# Side-chain substitutions in a minibinder against a RelE/ParE family toxin

The target was an archaeal RelE/ParE family toxin of a type II toxin-antitoxin system.

Target sequence: MWDVHRTDTFLQTLKEHKKNAALLAVLDKKILRLIKDPHAVGGELSGKLHGWRSTRLVRKYRLLFKIDETAHRVTLGAIDHRESAYG

Starting minibinder sequence: QDEEGLSPEAMILLMMESYWTWALLNGKDVSVSEEALKKMTGKELKELFKYMAKLFGKRIARRLLKQLVKKVGEHLEEKDVKEAEKEIEKVLQ

Computed backbone of the complex, before any changes:
């Protein structure tokens, strides 16, 4: 089983979706999948986000995460809007 | 019956992750979550159950909440743990 680390940015962006029950339901299911097998969840990103992965939540929101093989840990980086590349 | 293929260790981890997310969204201090659980209202327990049930179904959500109460009860009197379990059962009805 993989350990889960939540960054400050993830916590900050999670709070923005406090009332989005659909997003939160999908988020918890994705975290469960990440605990079991993070390599089976989502896909790799390129460019400035090289080393990060993403998986879709609801609508255009995505969960950014990365896999630390040495620590056997998944780091949750942010809940991001796919079209908000300028942030 | 199959418990979604989850081991006892996985159930504890899922309980902790689900409680952590719910607690953060409701402004709880997770570093003292035992105190926050001791003071939870029936409304809060109902909202937590709805959250967990949406992800895992009612049967698993009941088991996750029982694991949560047992985790807090490691530091509480048995009567206080039983009172918390009664409140959870009321909400789950």
């Amino acid at each position: 089983m993989w350990d889960v680390h939540r960054t400050d940015t993830f916590l900050q962006t999670l709070k923005e979706h406090k009332k989005n029950a659909a997003l939160l339901a999908v988020l918890d299911k994705k975290i469960l999948r990440l605990i079991k097998d993070p390599h089976a969840v989502g896909g790799e990103l390129s460019g400035k986000l090289h080393g990060w992965r993403s998986t879709r939540l609801v609508r255009k929101y995505r969960l950014l995460f990365k896999i630390d093989e040495t620590a056997h840990r998944v780091t949750l980086g942010a809940i991001d809007h796919r079209e908000s590349a300028y942030g | 019956q199959d418990e979604e293929g989850l081991s006892p260790e996985a159930m504890i981890l899922l309980m902790m992750e689900s409680y952590w997310t719910w607690a953060l969204l409701n402004g709880k201090d997770v570093s003292v979550s035992e105190e926050a659980l001791k003071k939870m209202t029936g409304k809060e327990l109902k909202e937590l159950f709805k959250y967990m049930a949406k992800l895992f179904g009612k049967r698993i959500a009941r088991r996750l909440l029982k694991q949560l109460v047992k985790k807090v009860g490691e530091h509480l009197e048995e009567k206080d743990v039983k009172e918390a379990e009664k409140e959870i059962e009321k909400v789950l009805q």

All structures and outcomes described here were computed rather than measured, and real binding may differ.

## 1. L55M

The substitution L55M, in the binder's third helix, was predicted to diminish binding. Neither the starting design nor this variant could be placed reliably on the target, so no contact explained why flexible methionine fared worse than branched leucine.

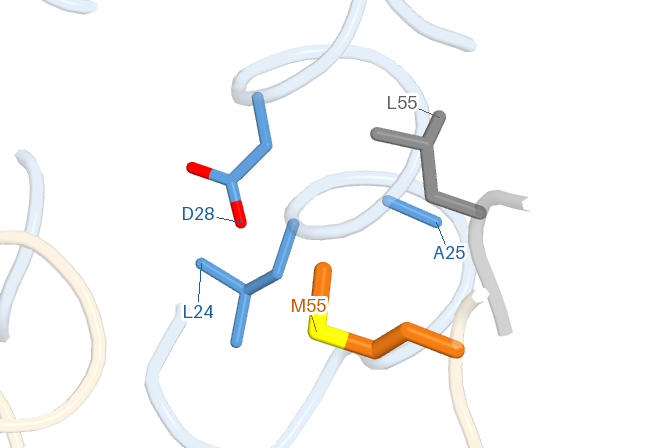
L55M near target Leu24, Ala25 and Asp28, with the old binder overlaid on the new pose, the old side chain gray, the new one orange and target residues blue. Each close-up shows one of several predicted models, with close polar atoms joined by dashes; the text counts only contacts that most of the models share.

## 2. L55H

With L55H, predicted affinity was lower than for the starting design. A polar ring replaced the aliphatic side chain, but the binding geometry remained uncertain and offered no explanation.

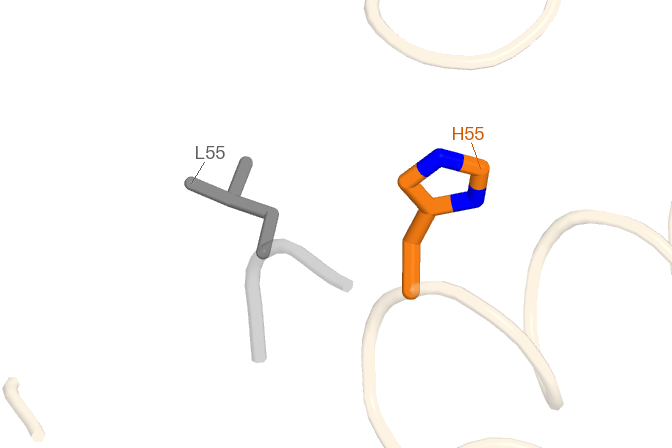
L55H, with the old binder overlaid on the new pose and no target residue near enough to draw.

## 3. E17D

The E17D variant, altered in the first helix, was predicted to bind more weakly. Aspartate kept the negative charge on a shorter side chain, but without a dependable model of either complex, the cause was unclear.

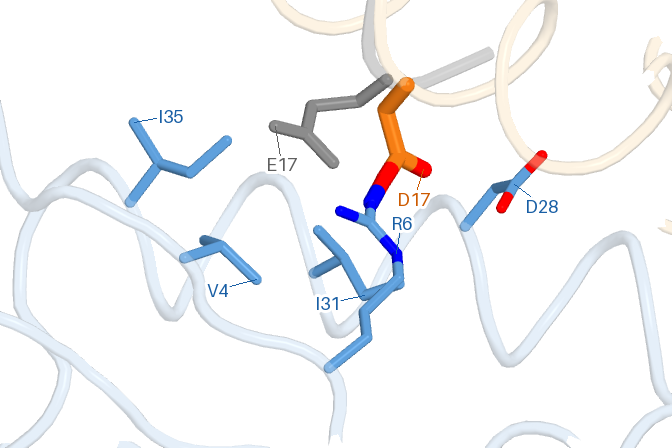
E17D with target Val4, Arg6, Asp28, Ile31 and Ile35.

## 4. L55E

Introducing a charge into the third helix with L55E lowered predicted affinity. The binder's placement was again unresolved, leaving no contacts to interpret, and the starting design remained the parent sequence.

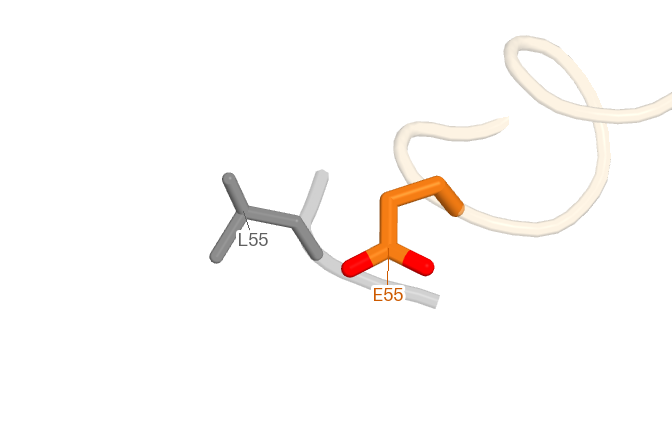
L55E, with the old binder superimposed on the new pose and no target residue within drawing range.

## 5. A10E

A10E, in the first helix, was predicted to boost binding greatly. The binder now adopted a well-defined position, with its Glu10 lying against Lys36 of a target helix and forming a salt bridge to it. This pairing, which alanine could not provide, may have helped settle the binder's orientation. The variant became the parent sequence.

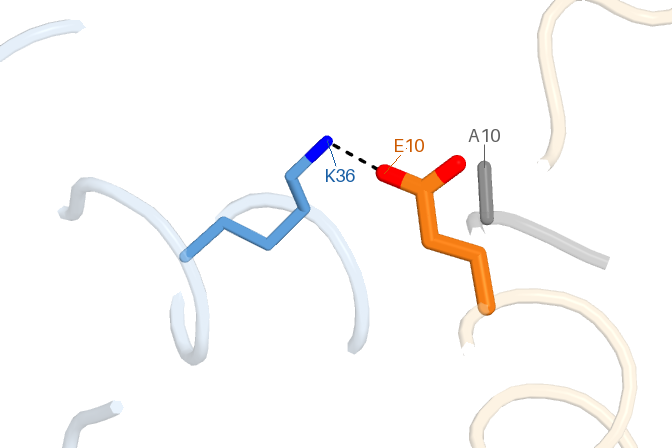
A10E beside target Lys36, with the old binder overlaid on the new pose.

## 6. L14F

Predicted affinity was much lower with L14F. In the first helix, binder Leu14 had rested against target Asp28, whereas phenylalanine also reached Lys29 and Leu32. Farther along, however, binder Leu24 lost contact with target Leu14. The bulky ring may have gained local contacts at the expense of the fit of the whole helix.

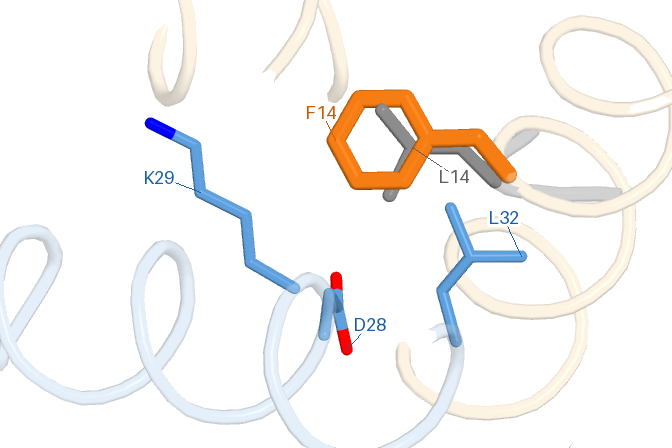
L14F with target Asp28, Lys29 and Leu32.

## 7. E9R

The charge reversal E9R, in the first helix, was predicted to diminish binding. Binder Glu9 had only grazed target Met1, and arginine packed against it, but binder Leu25 lost its backbone hydrogen bond to Lys18 in a target loop. That distant loss plausibly outweighed the local gain.

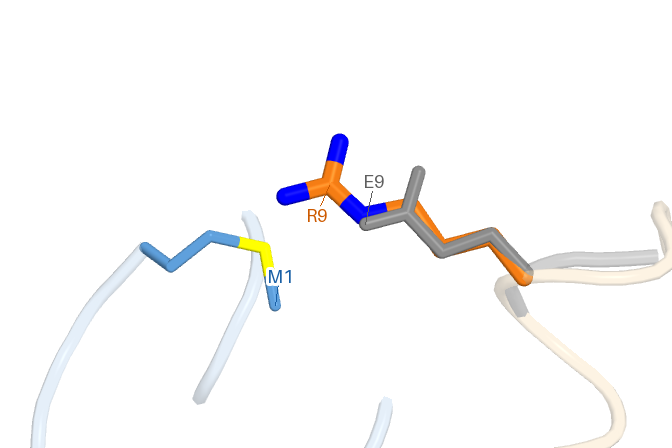
E9R beside target Met1.

## 8. L13S

The L13S variant was predicted to bind far more weakly. Binder Leu13, in the first helix, had packed against target Met1 and Leu32, while serine kept only a marginal contact with Leu32. It was probably too short to cover this nonpolar surface.

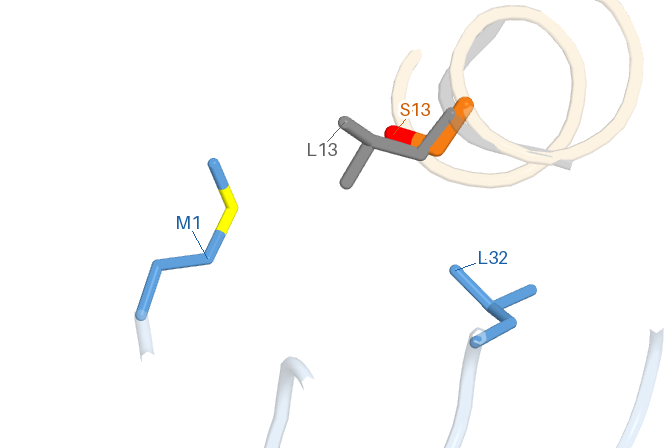
L13S with target Met1 and Leu32.

## 9. T21K

T21K, later in the first helix, sharply lowered predicted affinity. Binder Thr21 had contacted target Leu14 and hydrogen-bonded to Asp28. Lysine kept the former contact and formed a salt bridge with Asp28, but the surrounding packing changed. Despite gains elsewhere, binder Glu17, Leu24 and Leu25 parted from target Ile35, Leu11 and Leu14, respectively. Accommodating the long side chain apparently cost more than the charge pair returned.

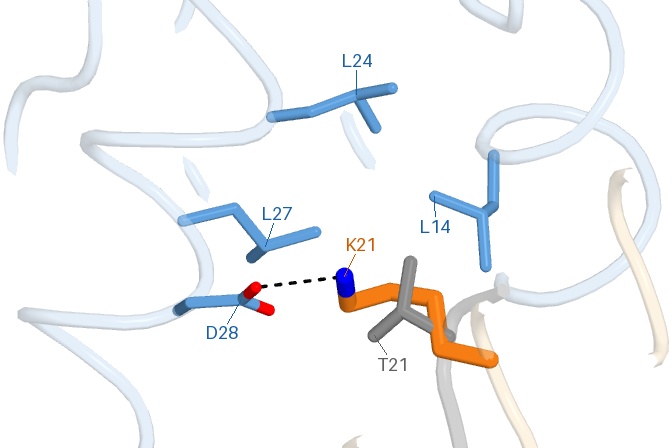
T21K among target Leu14, Leu24, Leu27 and Asp28.

## 10. L55Y

L55Y was predicted to diminish binding severely. In the parent sequence, binder Leu55 sat against target Ala21, Leu24 and Ala25, and with tyrosine the complex was no longer reliably defined. This compact, nonpolar helical patch seemed to prefer leucine's shape and chemistry, consistent with the earlier results for methionine, histidine and glutamate.

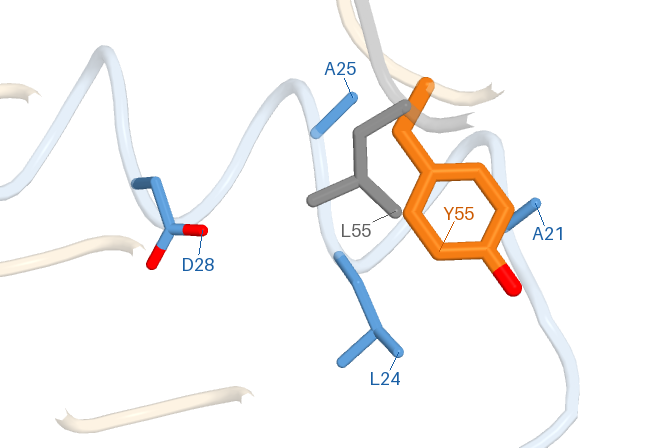
L55Y with target Ala21, Leu24, Ala25 and Asp28.

## 11. W20D

With W20D in the first helix, the binder was predicted to bind much more weakly. Its Trp20 had lain against Arg6 on a target strand, which aspartate scarcely reached. A complementary charge appeared to be a poor replacement for the broad indole surface.

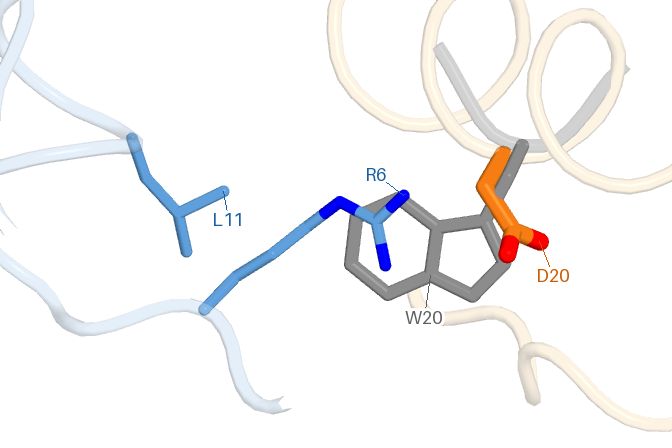
W20D with target Arg6 and Leu11.

## 12. E10F

Predicted affinity fell steeply with E10F. The salt bridge to target Lys36 disappeared, and phenylalanine merely brushed Leu32 and Lys36. Packing elsewhere was reshuffled, with binder Leu14 gaining target Leu32 and binder Leu13 losing Met1. Together with A10E, this suggested that glutamate contributed through its charge more than its bulk.

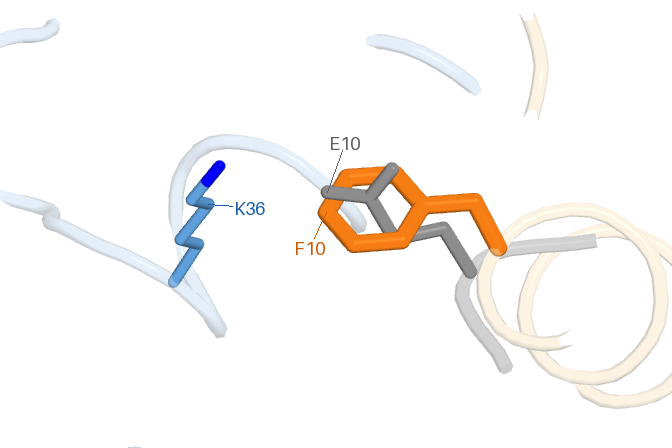
E10F beside target Lys36.

## 13. L13E

L13E left predicted affinity about the same. Binder Glu13 gave up target Met1 but still packed against Leu32 and added a salt bridge to Lys36. Unlike serine, glutamate was apparently long enough to preserve some packing, and its charge may have offset the loss. The parent sequence kept Leu13.

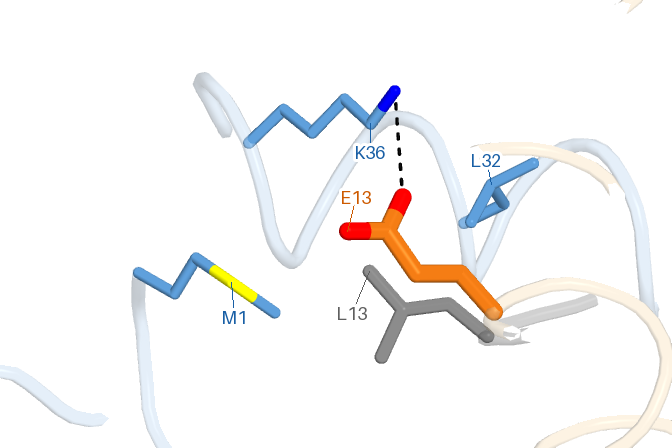
L13E with target Met1, Leu32 and Lys36.

## 14. L14Y

The L14Y variant was predicted to bind far more weakly. Whereas binder Leu14 had contacted target Asp28, the tyrosine variant had no trustworthy placement. Taken with L14F, this suggested too little room for an aromatic ring.

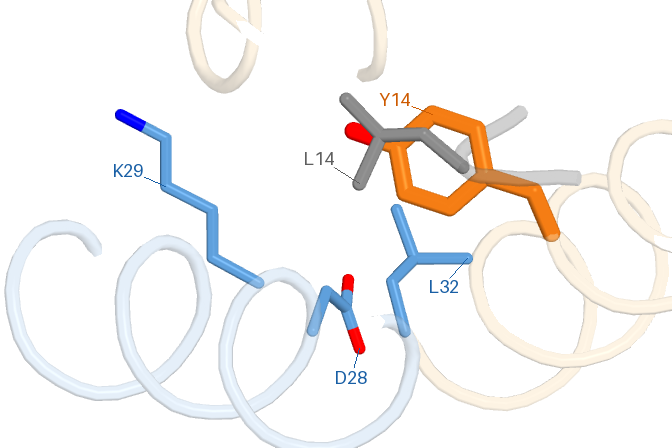
L14Y with target Asp28, Lys29 and Leu32.

## 15. E17A

The E17A variant was predicted to bind much more tightly. Binder Glu17 had formed a salt bridge with target Arg6 and touched Ile31 and Ile35, whereas alanine packed against Asp28 and Ile31. Binder Glu10 and Leu14 both gained contact with target Leu32, and binder Leu13 with Lys36, although binder Thr21 lost target Leu14.

A carboxylate near acidic Asp28 and the target's isoleucines was probably costly despite the salt bridge. Aspartate had retained that charge, while a methyl group removed it and may have let the helices fit more closely. This variant, A10E/E17A, became the parent sequence.

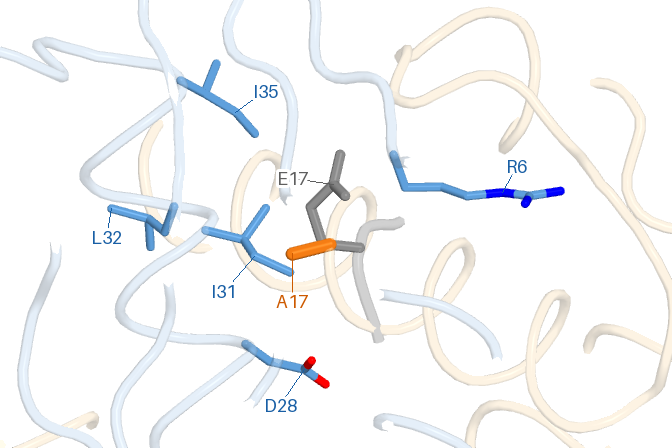
E17A among target Arg6, Asp28, Ile31, Leu32 and Ile35.

## 16. D29G

D29G made no appreciable difference to predicted binding. Neither aspartate nor glycine at this binder loop position held a consistent contact with the target, which probably explained the tolerance. The substitution was not kept.

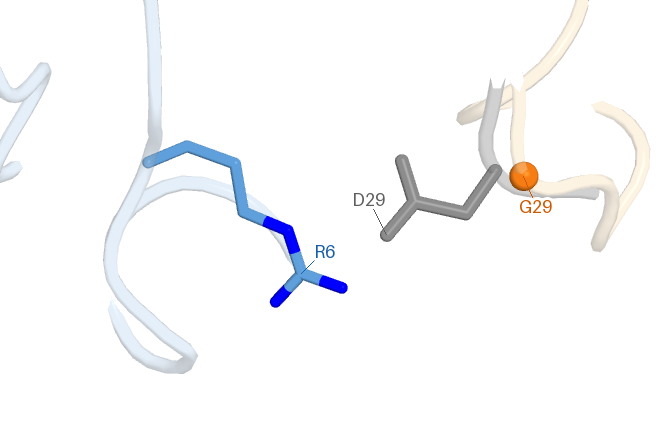
D29G with target Arg6.

## 17. L13R

Predicted affinity was essentially unchanged by L13R. Arginine retained leucine's contacts with target Met1, Leu32 and Lys36, and both it and binder Met16 reached Ile35. However, it put a positive charge near Lys36, and binder Glu10 lost its salt bridge there. Added packing may have balanced poorer electrostatics, and Leu13 was retained.

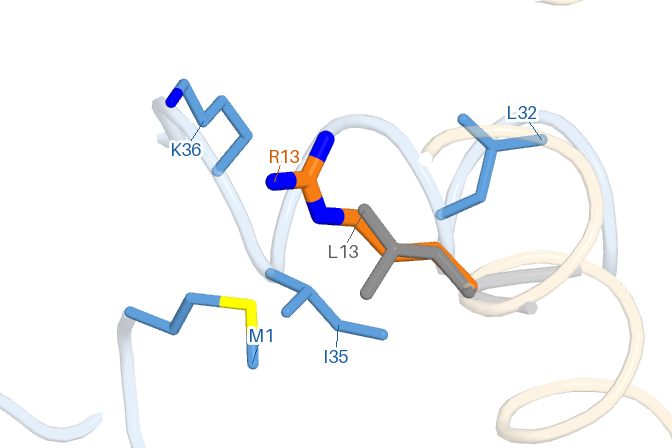
L13R with target Met1, Leu32, Ile35 and Lys36.

## 18. W20D

Made in the A10E/E17A parent sequence, W20D was predicted to diminish binding greatly. Binder Trp20 had by now covered target Val4, His5, Arg6 and Leu76 on the strands, together with helical Ile31. Aspartate offered only a salt bridge to Arg6, and the binder shifted, bringing its Leu6 onto target Leu32 and Lys36 while separating its Glu3 from Lys29. The indole therefore seemed to act as an anchor.

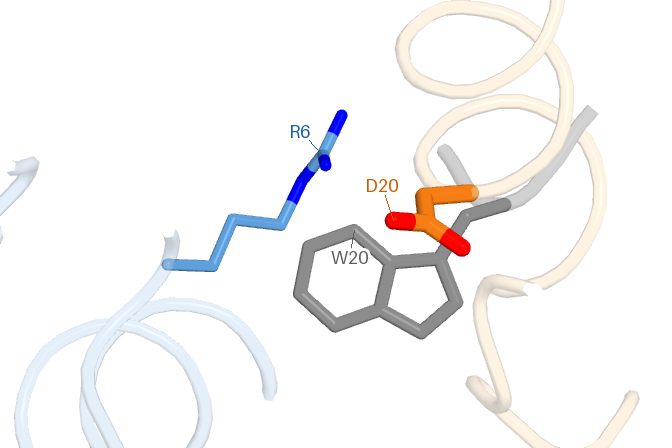
W20D beside target Arg6, with the old binder overlaid on the new pose.

## 19. E3W

The E3W variant was predicted to bind about as tightly as the parent sequence. In the binder's N-terminal loop, Glu3 had both packed against and formed a salt bridge with target Lys29. Tryptophan kept only the packing, suggesting that this charge pair was replaceable. The substitution was not carried forward.

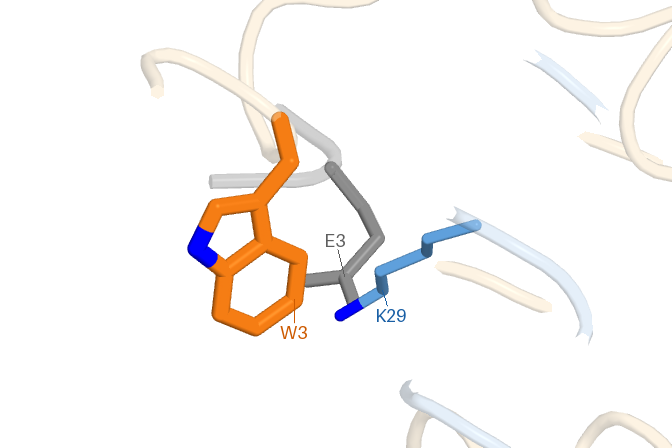
E3W beside target Lys29, with the old binder superimposed on the new pose.

## The resulting design

The best design overall was A10E/E17A, which had a confidently modelled interface and was predicted to bind far more tightly than the start.

Final sequence: QDEEGLSPEEMILLMMASYWTWALLNGKDVSVSEEALKKMTGKELKELFKYMAKLFGKRIARRLLKQLVKKVGEHLEEKDVKEAEKEIEKVLQ

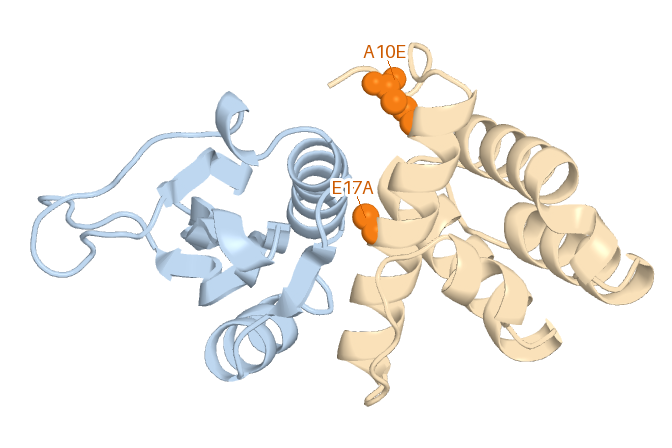
The whole final complex, with the target pale blue, the binder pale orange and the A10E/E17A side chains as orange spheres.

## What this target wants from a binder

The predictions favored an interface carried mainly by the binder's first helix. They preferred glutamate at position 10, facing target Lys36, and small, uncharged alanine at 17, against Asp28 and Ile31. Tryptophan at 20 spanned the target's strands and helix. Leucine at 14 and hydrogen-bonding threonine at 21 suited the surface around target Asp28, while position 13 accepted leucine, glutamate or arginine, all long enough to pack against target Leu32.

From the third helix, leucine at 55 was preferred against target Ala21, Leu24 and Ala25. Binder Ser18 also hydrogen-bonded to target Asp28, and binder Leu24, Leu25, Val32 and Phe56 added nonpolar packing, although these five were never varied. Binder loop positions 3 and 29 tolerated the substitutions tried.

In the binder, the predictions disfavored aromatic rings at 10, 14 and 55, methionine or glutamate at 55, acidic residues at 17 and 20, serine at 13, arginine at 9 and lysine at 21. They generally favored side chains that preserved the fit of the whole helix over those that added a salt bridge or local contact at its expense.